Designing a minibinder against PilZ

The target is PilZ, a bacterial pilus assembly protein. Its binding site spans several strands, their adjoining loops and a helical stretch, mixing exposed hydrophobic side chains with polar and charged ones.

The target sequence is: MTEKRIIGRLKKRLTIRFGIDSASRVAFSEDLSATGMFIKTANVCPPNSRIRIEFTVDDHLVQVDARVMWAKKVPQNLFHLVKKSGMGVRFLRFQAGEEHFQRFLGAV

We start from a 91-residue minibinder that meets the site with its second and third helices: MTLKEILQEFLNYMQRQKKKLGKKFTQIQKDSIKELKLLIYEVEDDDDDGISSEDIRHSVELALALSRDFDSSDKELKKIKSKLLELAAQQ

Here is the predicted structure of the unmutated complex.
Amino acid sequence: MTEKRIIGRLKKRLTIRFGIDSASRVAFSEDLSATGMFIKTANVCPPNSRIRIEFTVDDHLVQVDARVMWAKKVPQNLFHLVKKSGMGVRFLRFQAGEEHFQRFLGAV
Amino acid sequence: MTLKEILQEFLNYMQRQKKKLGKKFTQIQKDSIKELKLLIYEVEDDDDDGISSEDIRHSVELALALSRDFDSSDKELKKIKSKLLELAAQQ
Repeated sequence: MTEKRIIGRLKKRLTIRFGIDSASRVAFSEDLSATGMFIKTANVCPPNSRIRIEFTVDDHLVQVDARVMWAKKVPQNLFHLVKKSGMGVRFLRFQAGEEHFQRFLGAV
Repeated sequence: MTLKEILQEFLNYMQRQKKKLGKKFTQIQKDSIKELKLLIYEVEDDDDDGISSEDIRHSVELALALSRDFDSSDKELKKIKSKLLELAAQQ
């Protein structure tokens, strides 16, 4: 899959963990940037929730606290429609791996 | 076996575990069922020219991550995980 370079955004799919009390749920992320991501999930959190996100880039753990800016929930019987269930989040504070994440974003 | 067939087998397994465990089936396990259903719908999209090797590997990675919320010693789960790993290795 050839990555598209879009100003401020990386079109690359990652498997991530996320959650409010712990990063216990698993999902794909899409549309990554230095300041946020879209989490493609059936298990959205309410807007303004603070969540923990964990993932690995180039074998380095990234841990970041984020805030849910918007959420779109699609009922399970409508998943085949064009709209995707998920949420846009904004990073608040990196707990680990910020340099590795920035390098990952710049290298693509 | 195709990716879709293996994922459906995993969904059936999860649903049988939900029935078997009753109240002991956790919220995280319920969330995993929802996530797997979403993955299956994505794989079933008929507008694709076929699923790429990269998408297969990502889907296997997600499915294996979901399996961590279930009993790793379960013989049925081990078989499903082995099928996922074999499919990814063939890519």

Every complex here is a computed model, and every outcome is a prediction drawn from it, not a measurement. Each variant is built on the running best and compared with it, and all changes are in the binder.

We begin with E61S, in the third helix, where Glu61 rests against the target's Thr15. The variant scores below the starting design. Serine hardly reaches Thr15, which suggests that the longer side chain makes a useful contact.

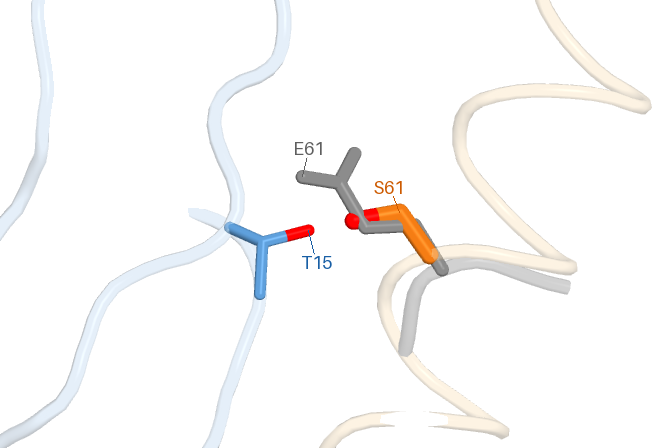
E61S is shown beside target Thr15, with the old side chain gray, the new one orange and the target residue blue. These views use one predicted model apiece and draw its polar contacts as dashes; a bond that most other predictions lack is treated as absent in the text.

Next comes L38W/D69Y. Leu38, in the second helix, lies against the target's Lys40, Thr41, Ala42 and Phe79, while Asp69 only grazes its Ser24. This pair comes out far behind in the prediction. The model finds no reliable placement for the binder, so there are no contacts to tell us which change is responsible.

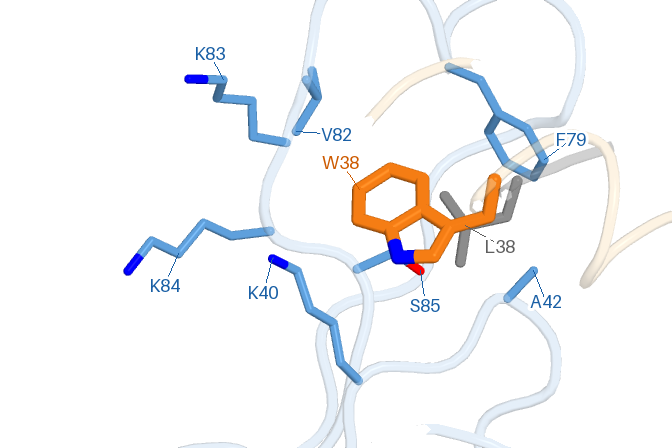
L38W is shown among target residues including Lys40, Ala42 and Phe79.

L38F changes that leucine alone, with the same target neighbors. It is superior by the score and becomes the running best. Phenylalanine keeps the target's Lys40, Thr41 and Ala42 and, in this model, trades Phe79 for Ser85. The ring probably fills this pocket more fully.

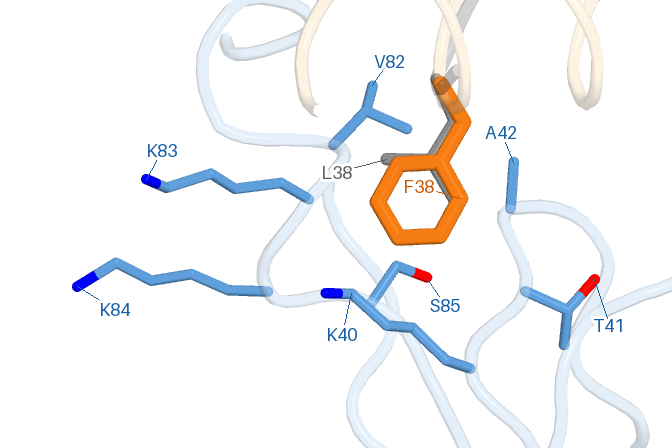
L38F is shown with target Lys40, Thr41, Ala42 and Ser85.

Now take E35T. Glu35 touches the target's Ala27 and Thr41, and hydrogen bonds to Thr41, Asn43 and the backbone of Ala42. The variant scores far below the running best. No dependable binding arrangement emerges; plausibly, threonine cannot reproduce that polar network.

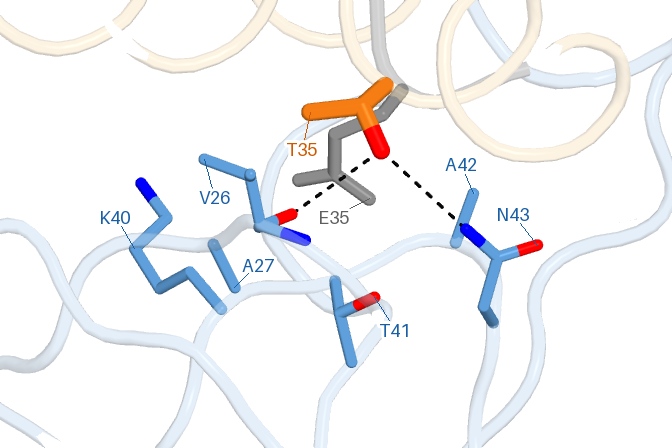
E35T is shown with target Thr41, Ala42 and Asn43.

E35S puts serine in place of the same hydrogen-bonding glutamate. By the score, it is far inferior. Serine bonds to the target's Asn43 and the backbone of Val26, but loses Thr41 and Ala42, apparently a poor exchange.

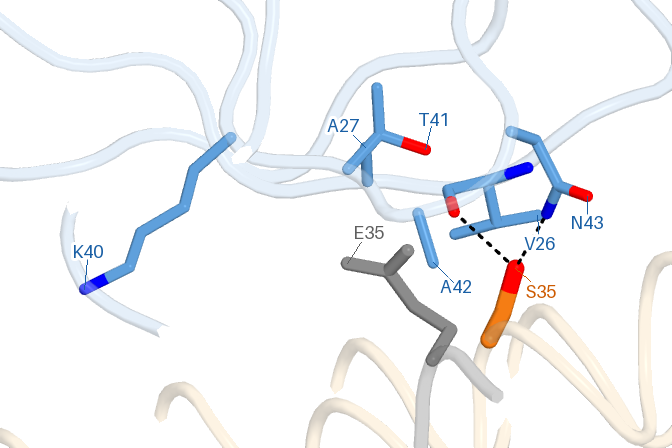
E35S is shown with target Val26, Thr41, Ala42 and Asn43.

In H58F/E61Q, the original histidine contacts the target's Arg13 and Phe28, and the glutamate its Thr15. The prediction puts this variant far behind. Phe58 keeps both partners, but Gln61 scarcely meets Thr15. Binder Asp55 gains a salt bridge to Arg13, while binder Leu39 loses Phe28. The lost packing may matter, though we cannot separate the two changes.

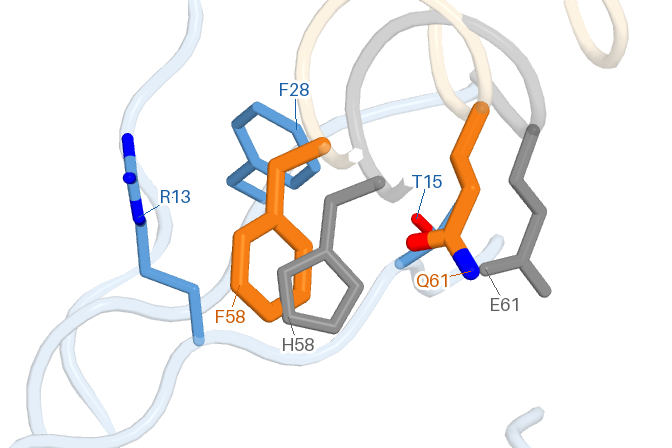
H58F/E61Q is shown with target Arg13, Thr15 and Phe28.

L39H/R57K replaces Leu39, which leans on the target's Phe28, and Arg57, which has no lasting target contact. It scores above the running best, and both changes carry forward. His39 still meets Phe28, and Lys57 remains unengaged. Elsewhere, binder Lys34 and Leu66 now reach target Phe79 and Val26, respectively, although Lys34 also nears the like-charged target Lys73. The helices may be settling more snugly.

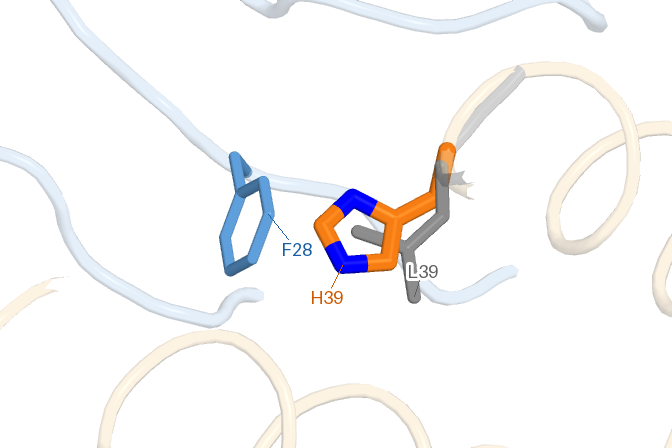
L39H is shown beside target Phe28.

Consider D31S/Y41R. Asp31 forms a salt bridge with the target's Arg25 and contacts its Asn43; Tyr41 lies against its Phe79 and His80. The two designs score about level, so the running best stays. Ser31 touches Arg25 and keeps a backbone hydrogen bond to Asn43, while Arg41 retains only Phe79. Binder Lys34 and Lys37 also lose contact with target Gln76. The salt bridge seems dispensable here.

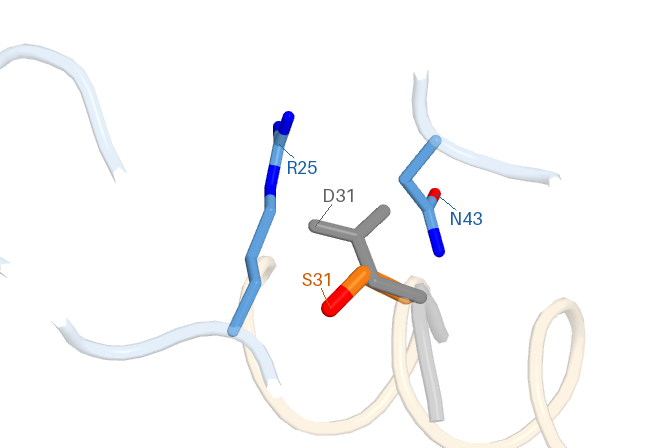
D31S is shown with target Arg25 and Asn43.

F38Y/H39Y introduces two tyrosines. By now Phe38 contacts the target's Lys40, Thr41, Ala42, Phe79, Lys83 and Ser85, and His39 its Phe28. The result is far inferior by the score. Yet all those contacts persist, and Tyr38 adds hydrogen bonds to the backbones of Lys83 and Ser85. The contacts do not explain the drop, although stripping water from a hydroxyl can cost more than its new bonds repay.

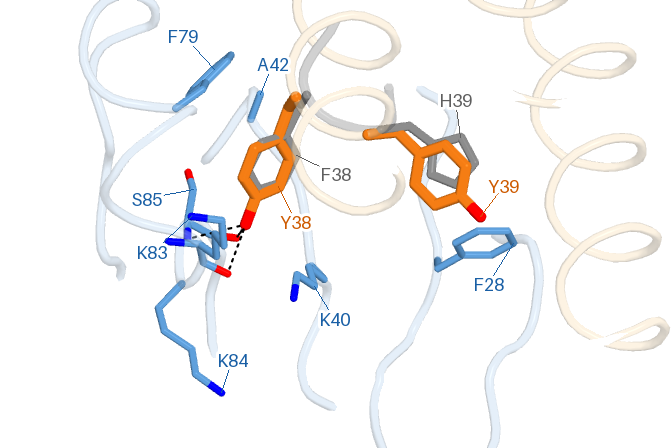
F38Y/H39Y is shown with target Phe28, Phe79, Lys83 and Ser85.

With I28T/L66M, we change an isoleucine touching the target's Ser24 and a leucine touching its Val26. This variant comes out ahead in the prediction and becomes the running best. Both new residues keep those partners, while binder Glu35 loses target Ala27. Threonine may suit its polar neighbor, and flexible methionine may fit the valine better, but neither change is tested alone.

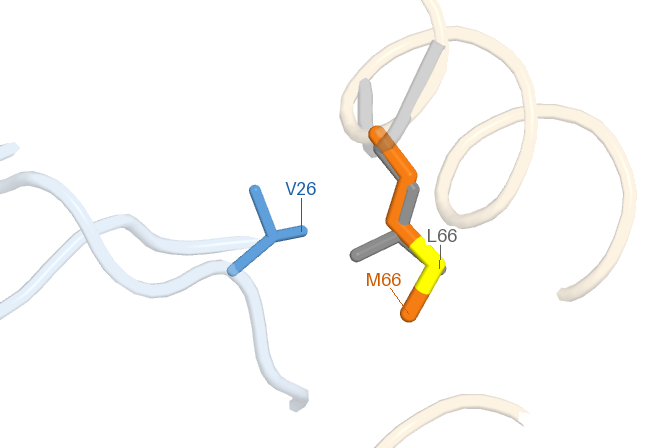
L66M is shown beside target Val26.

D31F/K37E alters Asp31, beside the target's Arg25 and Asn43, and Lys37, which hydrogen bonds to its Gln76 and touches Phe79. The prediction is essentially unchanged, and the pair is not kept. Phe31 holds both neighbors without the salt bridge, and Glu37 still bonds to Gln76. Neither position appears to demand a particular charge.

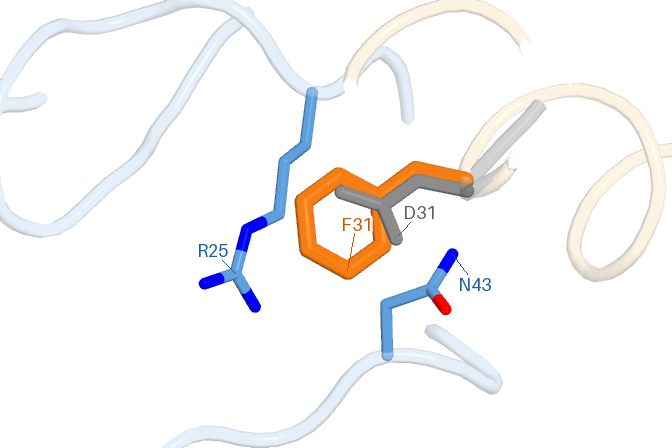
D31F is shown with target Arg25 and Asn43.

In T28V/H58E, the threonine starts against the target's Ser24, and the histidine against its Arg13 and Phe28. The variant scores on a par with the running best, which stands. Val28 keeps Ser24. Glu58 keeps its partners, reaches target Lys12, and adds a salt bridge to Arg13 and a hydrogen bond to its backbone. Competition from water may leave these additions little net value.

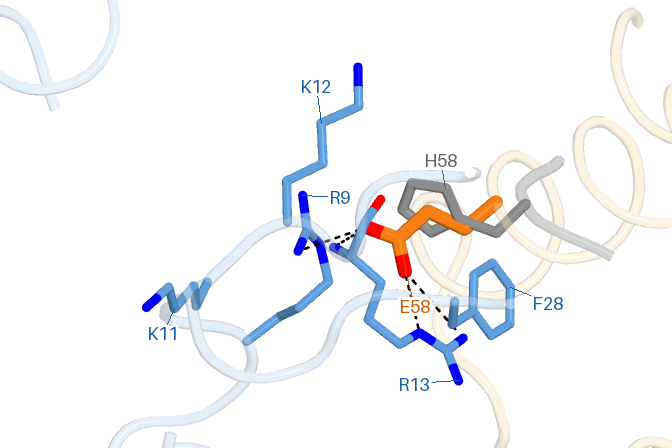
H58E is shown with target Lys12, Arg13 and Phe28.

E35D/F38M changes the glutamate bonded to the target's Thr41, Ala42 and Asn43, together with the ring in the neighboring pocket. It falls far behind in the prediction. Asp35 preserves the hydrogen bonds, while Met38 loses target Ala42 and Lys83. The shorter acid may strain the fit, methionine may underfill the pocket, or both.

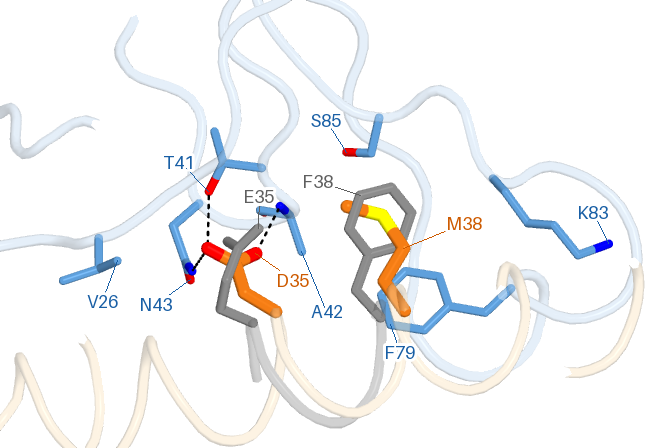
E35D/F38M is shown with target Thr41, Ala42, Asn43 and Phe79.

E35T/E42W replaces that same glutamate along with Glu42, which forms salt bridges with the target's Arg13 and Lys40 near its Glu30. This scores far below the running best. Thr35 bonds only to target Asn43, and Trp42 gives up both bridges to touch target Lys83. Since E35T alone was already very costly, we learn little about the tryptophan.

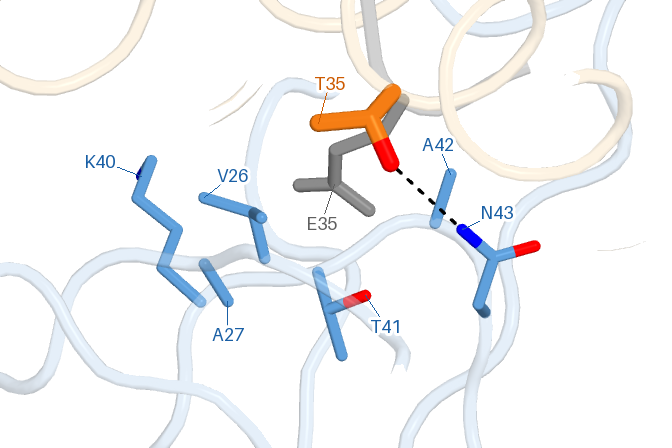
E35T is shown with target Thr41, Ala42 and Asn43.

Then we have E54D/A65S. Glu54 has no persistent partner; Ala65 sits against the target's Val26 and makes a backbone hydrogen bond to its Arg17. By the score it is roughly a tie, and neither change is kept. Asp54 stays unengaged and Ser65 preserves both contacts, so these modest substitutions seem to disturb little.

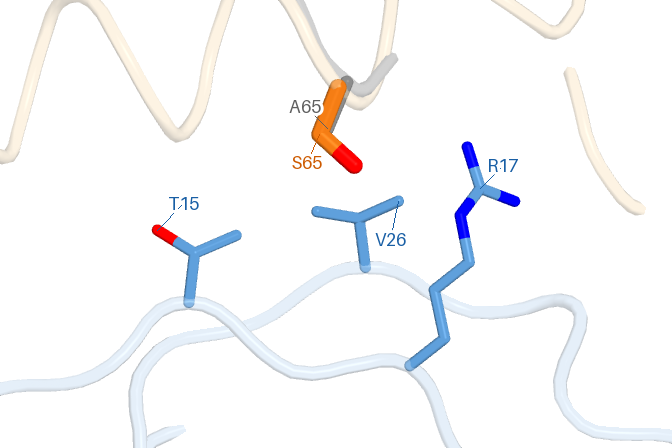
A65S is shown with target Thr15, Arg17 and Val26.

Y41F/L62Y changes Tyr41, next to the target's Phe79 and His80, and Leu62, which covers its Val26, Ala27 and Phe28. The variant is inferior by the score. Both positions keep their partners and Phe41 adds target Lys83, but binder His39 and Glu61 lose target Phe28 and Thr15. Neighboring contacts may be disturbed, though by which change is unclear.

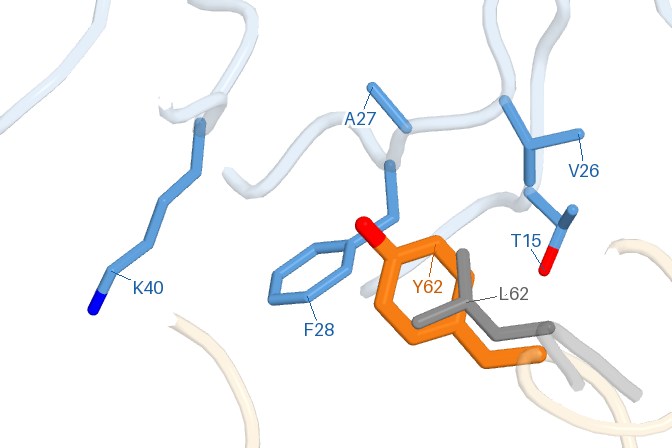
L62Y is shown with target Val26, Ala27 and Phe28.

F38W/L62W enlarges both the ring in the pocket by the target's Phe79 and the leucine over its Val26, Ala27 and Phe28. It comes out about even, leaving the running best in place. Trp38 extends to target Val74, Val82 and Lys84, and Trp62 adds a backbone hydrogen bond to target Thr15. Meanwhile, binder Lys37 loses its bond to target Gln76, and binder His58 loses target Phe28. There appears to be room for bulk, with gains and losses perhaps cancelling.

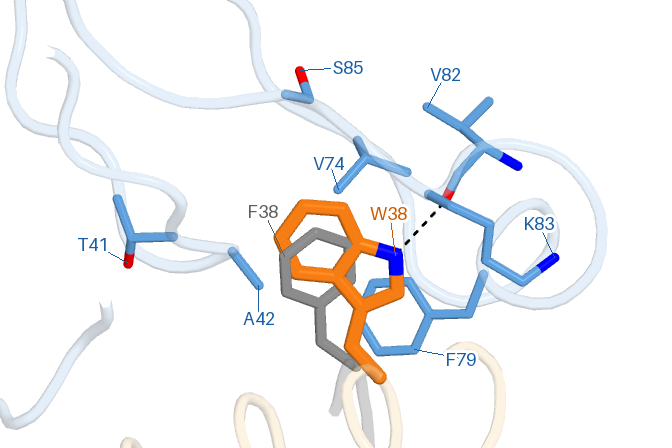
F38W is shown with target Val74, Phe79, Val82 and Ser85.

The overall best design therefore carries I28T/L38F/L39H/R57K/L66M. It scores far above the start, and its interface is predicted with confidence.

Its sequence is: MTLKEILQEFLNYMQRQKKKLGKKFTQTQKDSIKELKFHIYEVEDDDDDGISSEDIKHSVELALAMSRDFDSSDKELKKIKSKLLELAAQQ

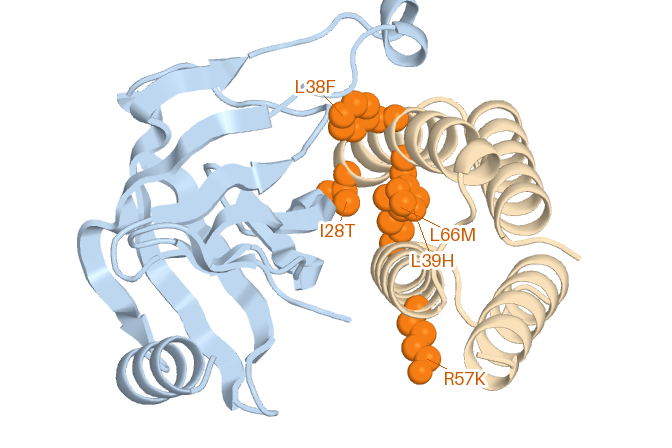
The final complex is shown with the target pale blue, the binder pale orange and the side chains that differ from the start as orange spheres.

So what does this target want from a binder? Above all, the predictions favor glutamate at binder position 35, hydrogen bonding to the target's Thr41, Ala42 and Asn43, and phenylalanine at 38, in the pocket lined by its Lys40, Phe79 and Ser85. Tryptophan at 38 is tolerated in one pairing, without benefit. Along the target's strand from Ser24 to Phe28, the favored binder combines hydrophobic Leu62 and Met66 with the more polar Thr28, His39 and His58, while its Glu61 reaches target Thr15. Binder positions 31 and 37 appear permissive.

The predictions argue against shortening the binder's Glu35 or Glu61. Less certainly, because the changes came in pairs, they disfavor tyrosine at 38, 39 or 62, methionine at 38 and phenylalanine at 58. They favor preserving the central polar network and the aromatic fit beside it over simply adding hydrogen bonds, salt bridges or bulk.